The target is a cation transporter from Gammaproteobacteria.

Target sequence: MTEITVNGMTCTSCATHVKDALEKIPGVNAAVVSYPESRAQVMADTAVSHNQLLAAIAALGYQGSIRVGEFKDEPKIRDALECAGVHIALIGSGG

Starting binder sequence: SNMAKYEPMVRKVLKKLFAKEVPPKLVDKITDLTLAKVDKALDKHPNKKFSDHQVIMMAYMISQEVLEENQ

In silico complex, binder last:
Amino acid sequence: MTEITVNGMTCTSCATHVKDALEKIPGVNAAVVSYPESRAQVMADTAVSHNQLLAAIAALGYQGSIRVGEFKDEPKIRDALECAGVHIALIGSGG
Amino acid sequence: SNMAKYEPMVRKVLKKLFAKEVPPKLVDKITDLTLAKVDKALDKHPNKKFSDHQVIMMAYMISQEVLEENQ
């Protein structure tokens, strides 16, 4: 999952346009764009380059930059998976 | 590998993730809306195999979109 800071959006319909543009890229599986947080989150195949994502954002007139580092919420997603018994059904039954 | 297979897992994980971030009165609404959107997203890629972690990541991303739309 790739996070992108997106500057220049002025409303929620701008975010929808960015989402649609990103999801048209072959290999992009899902995109979520937040106007209040100036952020795009993109789930894509490894063949999709960061430059393809940034180019789609630039084509709409916005400014994108790749956020470096591990996805901030990955640890809590992993903990929630574990607590919900995803490898389970039940932790106590031999997970 | 359709949404029915993933739904119980997605509900359990989202409930845990929402426990401190989403008002209890909204949890079911946000979860149901999120599941519907995840189902649509999976249908756009019917020939792709997604891991449980990938489905949960997709569900989490979409849940943040749903929360933003409903606040």

Every structure here is computed, and every statement about binding is a prediction drawn from a modelled interface, not a measurement.

Bearing the Ile56→Glu replacement, the binder is predicted to bind the target far less strongly than the starting design, which remains the baseline. Ile56, in the binder's third helix, rests against the target's Leu81. Glutamate lies against target Val86 instead, and the binder's first helix loses contacts with target Ala80, Ala84 and Val86. The likely cost is a charged group losing its surrounding water among nonpolar side chains that cannot compensate.

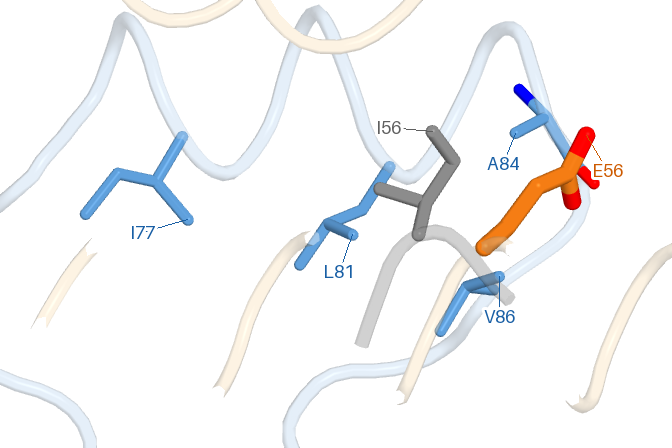
Ile56→Glu, with the old side chain in gray, the new one in orange, and target Ile77, Leu81, Ala84 and Val86 in blue. The close-ups each come from a single predicted structure, whose polar contacts are dashed; a bond that most other predictions lack is treated as absent in the text.

The next design carries Ile30→Tyr, and it is expected to bind about as readily as before. Position 30, in the binder's second helix, makes no lasting contact with the target as either residue. The first helix trades some contacts for others, including a new salt bridge from its Lys20 to target Asp79, with no evident net benefit. The baseline stays.

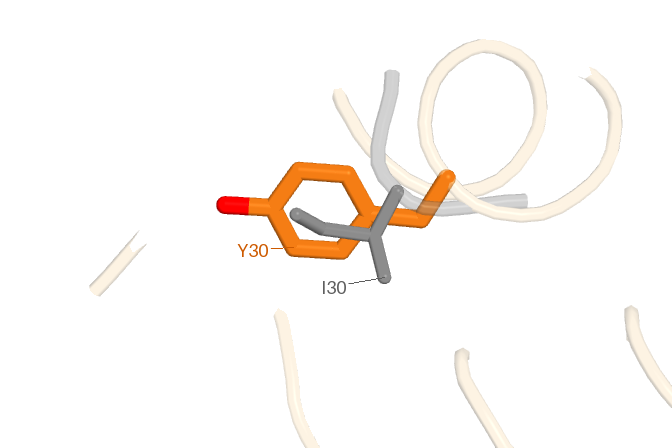
Ile30→Tyr, with no target residue near enough to draw.

When Phe50→Trp and Ile62→Trp are made together, predicted binding worsens. The binder's loop residue Phe50 touches target Asn29 and Met43, whereas tryptophan keeps only Asn29. In the third helix, Trp62 reaches target Ala30, but the salt bridge from binder Lys44 to target Glu23 disappears, as does the hydrogen bond from binder His45 to the target's Asn29 backbone. The larger rings may unsettle this region, and neither is kept.

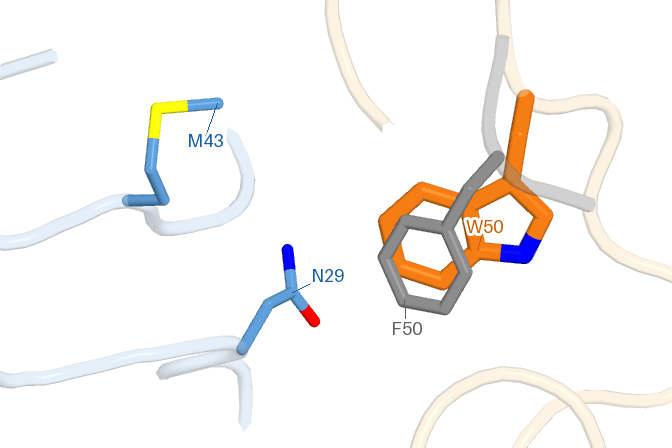
Phe50→Trp beside target Asn29 and Met43.

The Met61→Val, Ile62→Leu variant is predicted to bind far worse and is set aside. Met61 extends from the binder's third helix across the target's strand residues Val32, Gln41, Val42 and Met43, while the shorter valine reaches only Val32. Binder position 62 merely grazes target Val32 before and after. Lost reach at position 61 is the likelier explanation, although the two replacements are not tested separately.

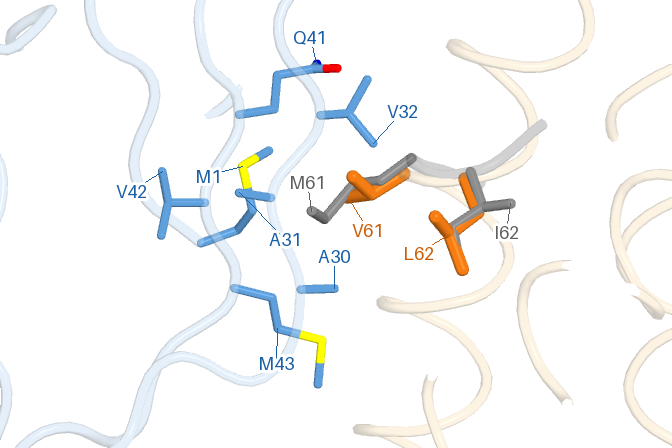
Met61→Val and Ile62→Leu with target Ala30, Val32, Gln41, Val42 and Met43.

For Lys49→Arg, the model reports essentially unaltered binding. Neither side chain at this binder loop position holds a contact with the target, and both carry a positive charge, so little change is plausible. Binder Asp52 loses touch with target Val86 at no apparent cost, and the baseline keeps its lysine.

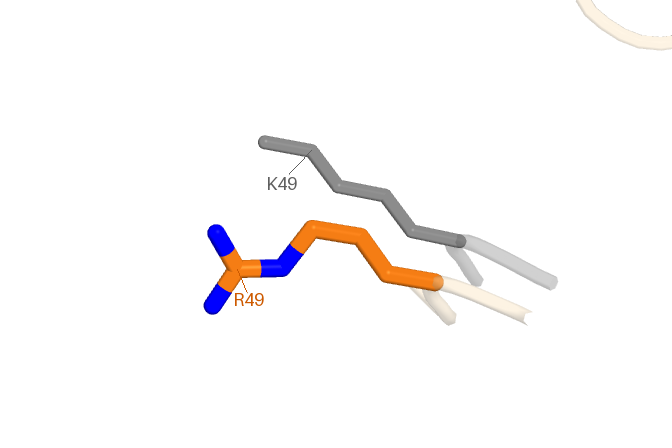
Lys49→Arg, with no target residue close enough to show.

As a result of Tyr6→His, predicted affinity rises, and this design becomes the baseline. Position 6, in the binder's first helix, has no stable target contact in either form. Elsewhere, binder Met61 adds target Met1 and Ala30 to its neighbours, while other contacts lapse, including a hydrogen bond from binder His53 to target Glu74. The effect appears indirect, and the contacts do not clearly explain it.

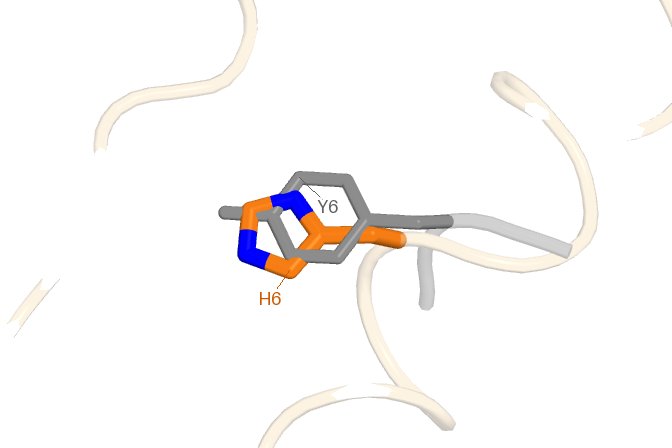
Tyr6→His, with no target residue within drawing range.

Bearing His53→Gln and Glu65→Ile, both in the third helix, the binder is predicted to bind more strongly. His53 lies against target Ile88 and Leu90; glutamine runs along Ala89, Leu90 and Ile91 and forms a hydrogen bond with the Leu90 backbone. Ile65 keeps the contact with target Val32 and adds Ser34. An amide suits an available loop backbone, and a nonpolar side chain suits valine, so either replacement could be responsible. Both join His6 in the baseline.

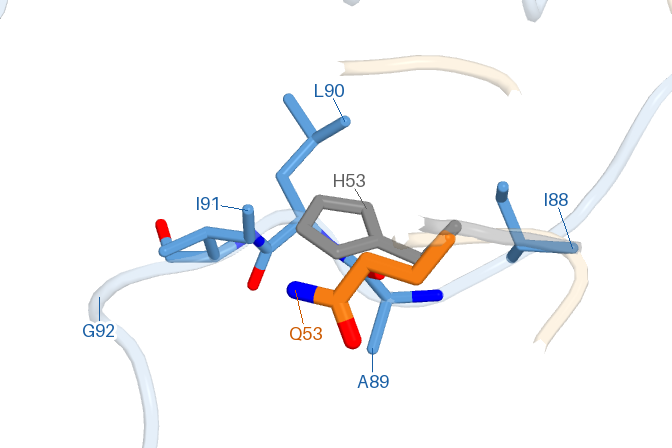
His53→Gln along target Ile88, Ala89, Leu90, Ile91 and Gly92.

With Met57→Arg and Met61→Leu, the binder is expected to bind far less readily. In the baseline, binder Met57 nestles against target Met1, Phe71 and Ile77, while binder Met61 spreads over the target's strands. The variant cannot be placed reliably, so its contacts are unknown. Arginine plausibly brings charge into a nonpolar patch, and branched leucine may not fit where flexible methionine does. Both methionines stay.

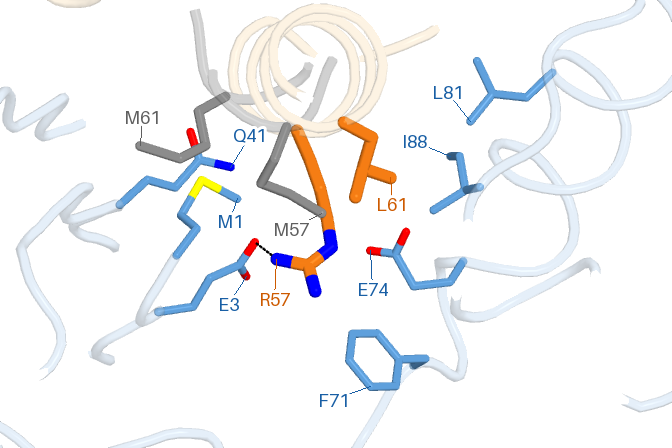
Met57→Arg and Met61→Leu with target Met1, Gln41, Phe71, Glu74 and Leu81.

Ile30→Tyr is now made on the current baseline, and predicted binding worsens greatly, so the design is dropped. The position still makes no steady contact with the target. The binder's first helix, however, exchanges contacts with target Leu81 and Val86 for ones with Cys83 and Ala84. Losing those larger nonpolar partners may matter, though the link to position 30 is unclear. A replacement that is neutral in one sequence need not be neutral in another.

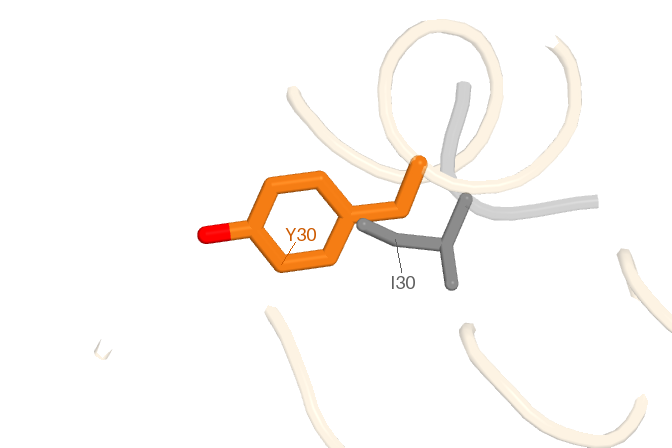
Ile30→Tyr, with no target residue lying close enough to appear.

The variant combining Met9→Gln, Leu17→Trp, Ile56→Lys and Gln64→Ser binds far worse in the prediction. The binder shifts on the target: its Gln9 gives up target Val86, its Trp17 keeps target Ala80 but loses Lys76, and its Lys56 no longer packs against target Leu81 and Ile88. Binder position 64 only brushes the target either way. As with glutamate earlier, charge at position 56 is a plausible cause, but the other replacements may contribute. None is carried forward.

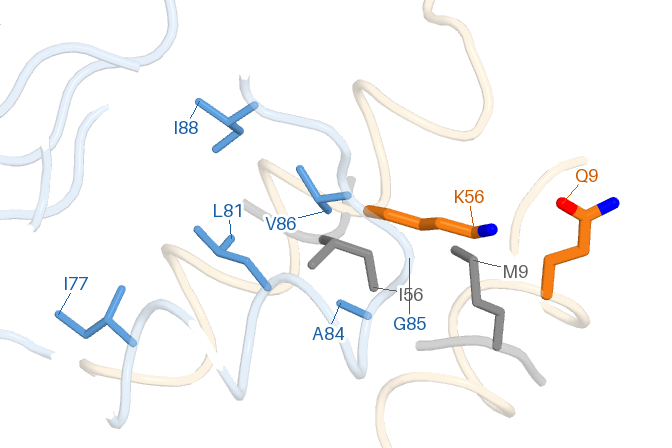
Ile56→Lys and Met9→Gln with target Ile77, Leu81, Ala84, Val86 and Ile88.

Modelling Met61→Ile with Ile65→Glu gives impaired binding, leaving the baseline as it is. Ile61 retains target Ala30, Val32, Gln41 and Met43 but misses Met1 and Val42. Glu65, a return to the starting residue, keeps target Val32 and loses Ser34. Binder Phe50 and Gln54 also part from target Met43. Thinner packing across the strands probably accounts for the decline.

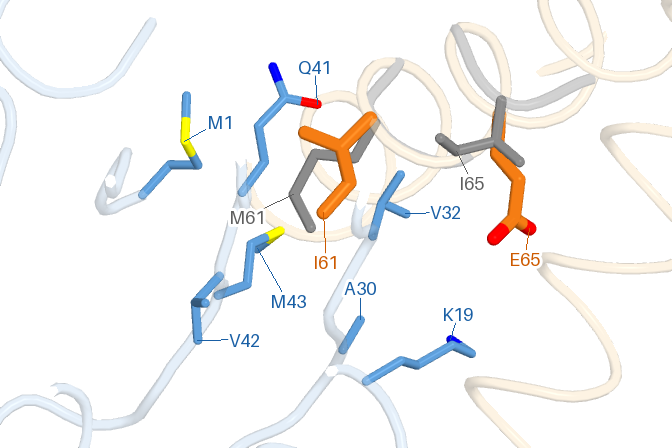
Met61→Ile and Ile65→Glu with target Met1, Ala30, Val32, Gln41, Val42 and Met43.

As a result of Met9→Asn, Lys20→Gln, Lys48→Glu and Asp52→Asn, predicted affinity falls sharply, and the design is discarded. No dependable arrangement of the complex emerges, so only the old contacts offer clues. Binder Lys20 and Lys48 form salt bridges with target Asp79 and Asp45, respectively, while binder Met9 and Asp52 touch target Val86 and Ile88. The replacements remove both positive charges, and Glu48 could repel the aspartate that lysine attracts.

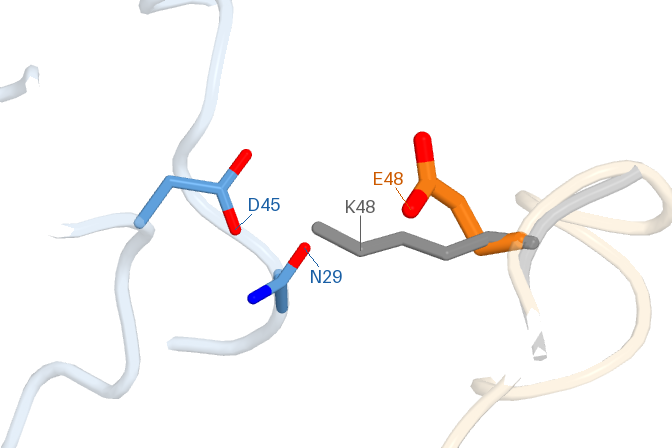
Lys48→Glu, overlaid on the baseline's pose, with target Asn29 and Asp45.

Bearing Met9→Ile, Lys16→Ala, Ile30→Tyr and Ser63→His, the binder is predicted to bind more strongly, and all four enter the baseline. Ile9 preserves the nonpolar contact with target Val86. Ala16 keeps target Ala80 while giving up Cys83 and Ala84, and neither Tyr30 nor His63 engages the target steadily. Elsewhere, binder Gln64 gains a hydrogen bond to target Gln41, and binder Glu68 packs against target Ser34 again. Alanine may also steady the first helix, but no single replacement can take the credit, including the tyrosine that fared poorly alone on the same baseline.

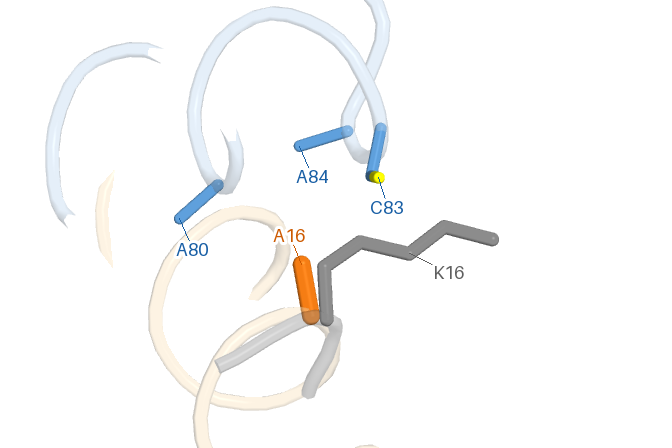
Lys16→Ala facing target Ala80, Cys83 and Ala84.

Given Ile65→Pro, the binder is expected to bind less readily. Proline still touches target Val32, but binder Glu68, about a turn further along, loses its packing against target Ser34 and Pro36. Proline lacks the backbone hydrogen needed for a helical hydrogen bond, so it may distort the end of the third helix. Isoleucine is retained.

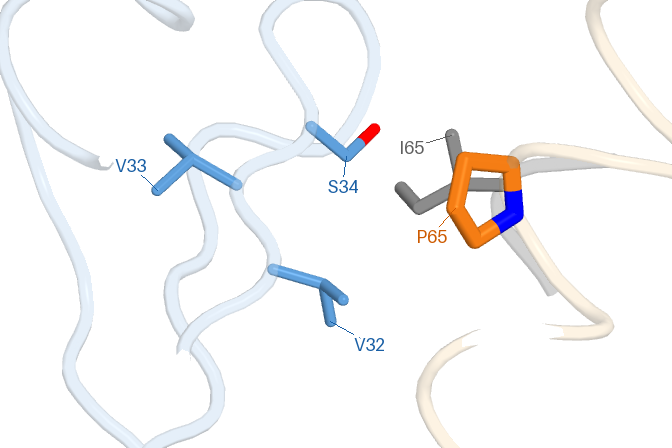
Ile65→Pro beside target Val32, Val33 and Ser34.

When Met57→Lys, Tyr60→Glu, Met61→Tyr and Gln64→His are combined, computed binding worsens greatly, and the baseline stands. The model finds no trustworthy placement for this design. In the baseline, binder Tyr60 lies against target Phe71, Asp73, Lys76 and Ile77 and hydrogen-bonds to Asp73, while binder Met57 shares target Phe71 and Ile77. Charged side chains probably suit this patch poorly, and the new rings at positions 61 and 64 may disturb the fit around target Gln41.

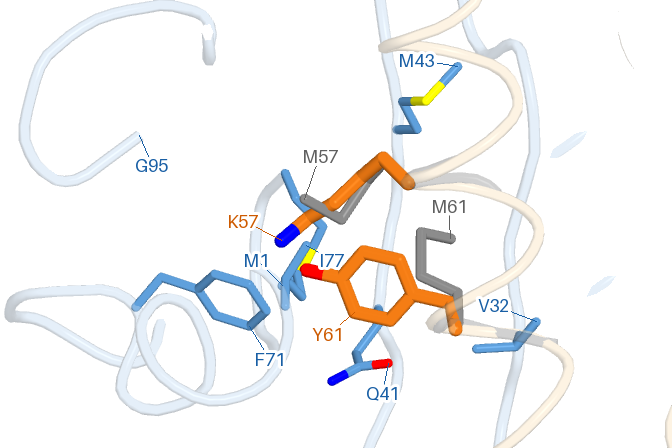
Met61→Tyr and Met57→Lys, overlaid on the baseline's pose, with target Val32, Gln41, Met43, Phe71 and Ile77.

The Gln53→Leu variant is predicted to bind about as well as the baseline and is not adopted. Glutamine here touches target Ile88 and Ile91, whereas leucine keeps only Ile88. A better nonpolar match may offset the lost contact, which suggests that this binder position does not strictly need an amide.

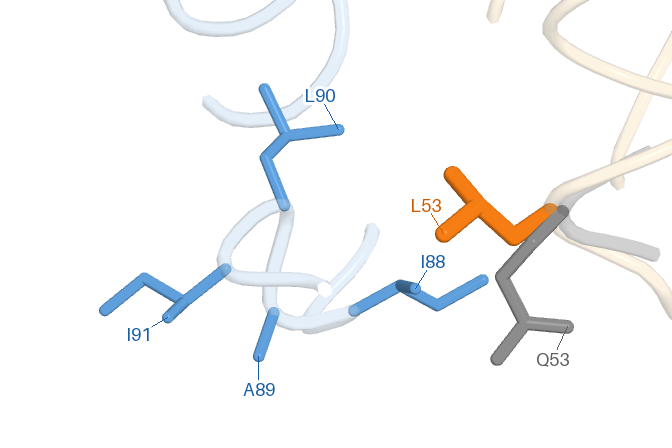
Gln53→Leu along target Ile88, Ala89, Leu90 and Ile91.

For Met61→Arg with Gln64→Ile, the model reports severely impaired binding, and neither replacement is kept. The variant's position on the target is too uncertain to assign contacts. Arginine would put a charge where methionine meets a largely nonpolar surface, and isoleucine cannot reproduce the side-chain hydrogen bond from binder Gln64 to target Gln41. Either could contribute.

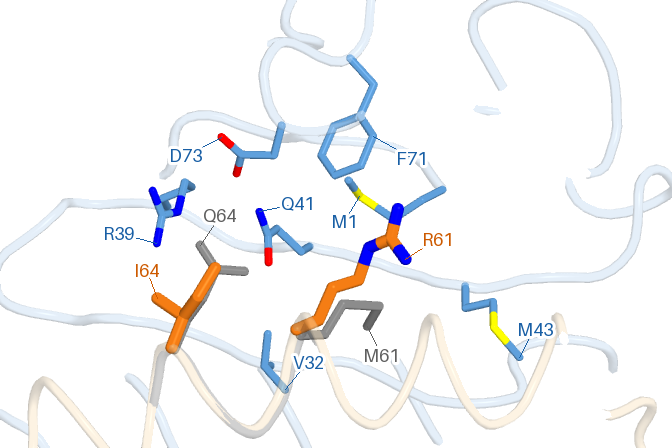
Met61→Arg and Gln64→Ile, overlaid on the baseline's pose, with target Met1, Val32, Arg39, Gln41 and Met43.

The best design overall carries Tyr6→His, Met9→Ile, Lys16→Ala, Ile30→Tyr, His53→Gln, Ser63→His and Glu65→Ile. It is predicted to bind far better than the starting design, and its interface is modelled with confidence.

Final binder sequence: SNMAKHEPIVRKVLKALFAKEVPPKLVDKYTDLTLAKVDKALDKHPNKKFSDQQVIMMAYMIHQIVLEENQ

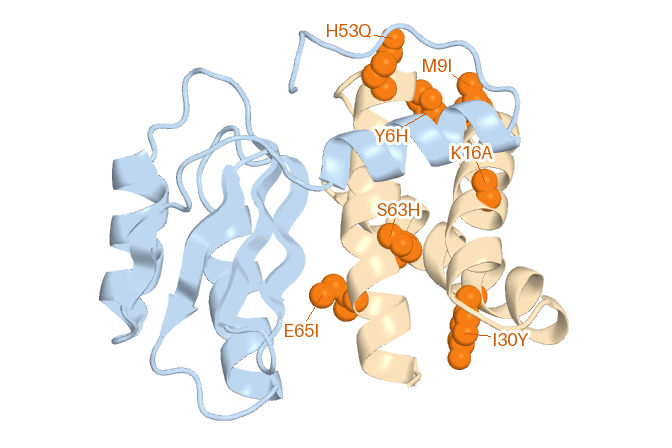
The whole final complex, with the target in pale blue, the binder in pale orange, and side chains that differ from the start as orange spheres.

Against this target, the predictions favor a binder whose third helix presents a broad, mostly nonpolar face. That means isoleucine at position 56 against target Leu81, methionine at 57 and tyrosine at 60 against target Phe71 and Ile77, and a long, flexible methionine at 61 across the target's strands. Every design that replaces Met61 fares worse, although each also carries another change. Isoleucine at 65 suits target Val32, and position 53 accepts glutamine or leucine. On the first helix, nonpolar residues at 9, 13, 16 and 17 cover target Ala80, Leu81 and Val86.

Around this core, the favored design pairs binder Lys20, Glu21, Lys44 and Lys48 with target Asp79, Lys76, Glu23 and Asp45, respectively, and offers hydrogen bonds from binder Gln64 and Glu68 to target Gln41 and Ser34. The predictions disfavor charge at position 56 and proline at 65. Less directly, through combined replacements, they also disfavor charge at 57, 60 or 61, paired tryptophans at 50 and 62, and loss of the lysines at 20 and 48. Positions without steady target contacts, such as 6 and 30, can still alter predicted binding, so replacements there are best judged in the sequence that will carry them.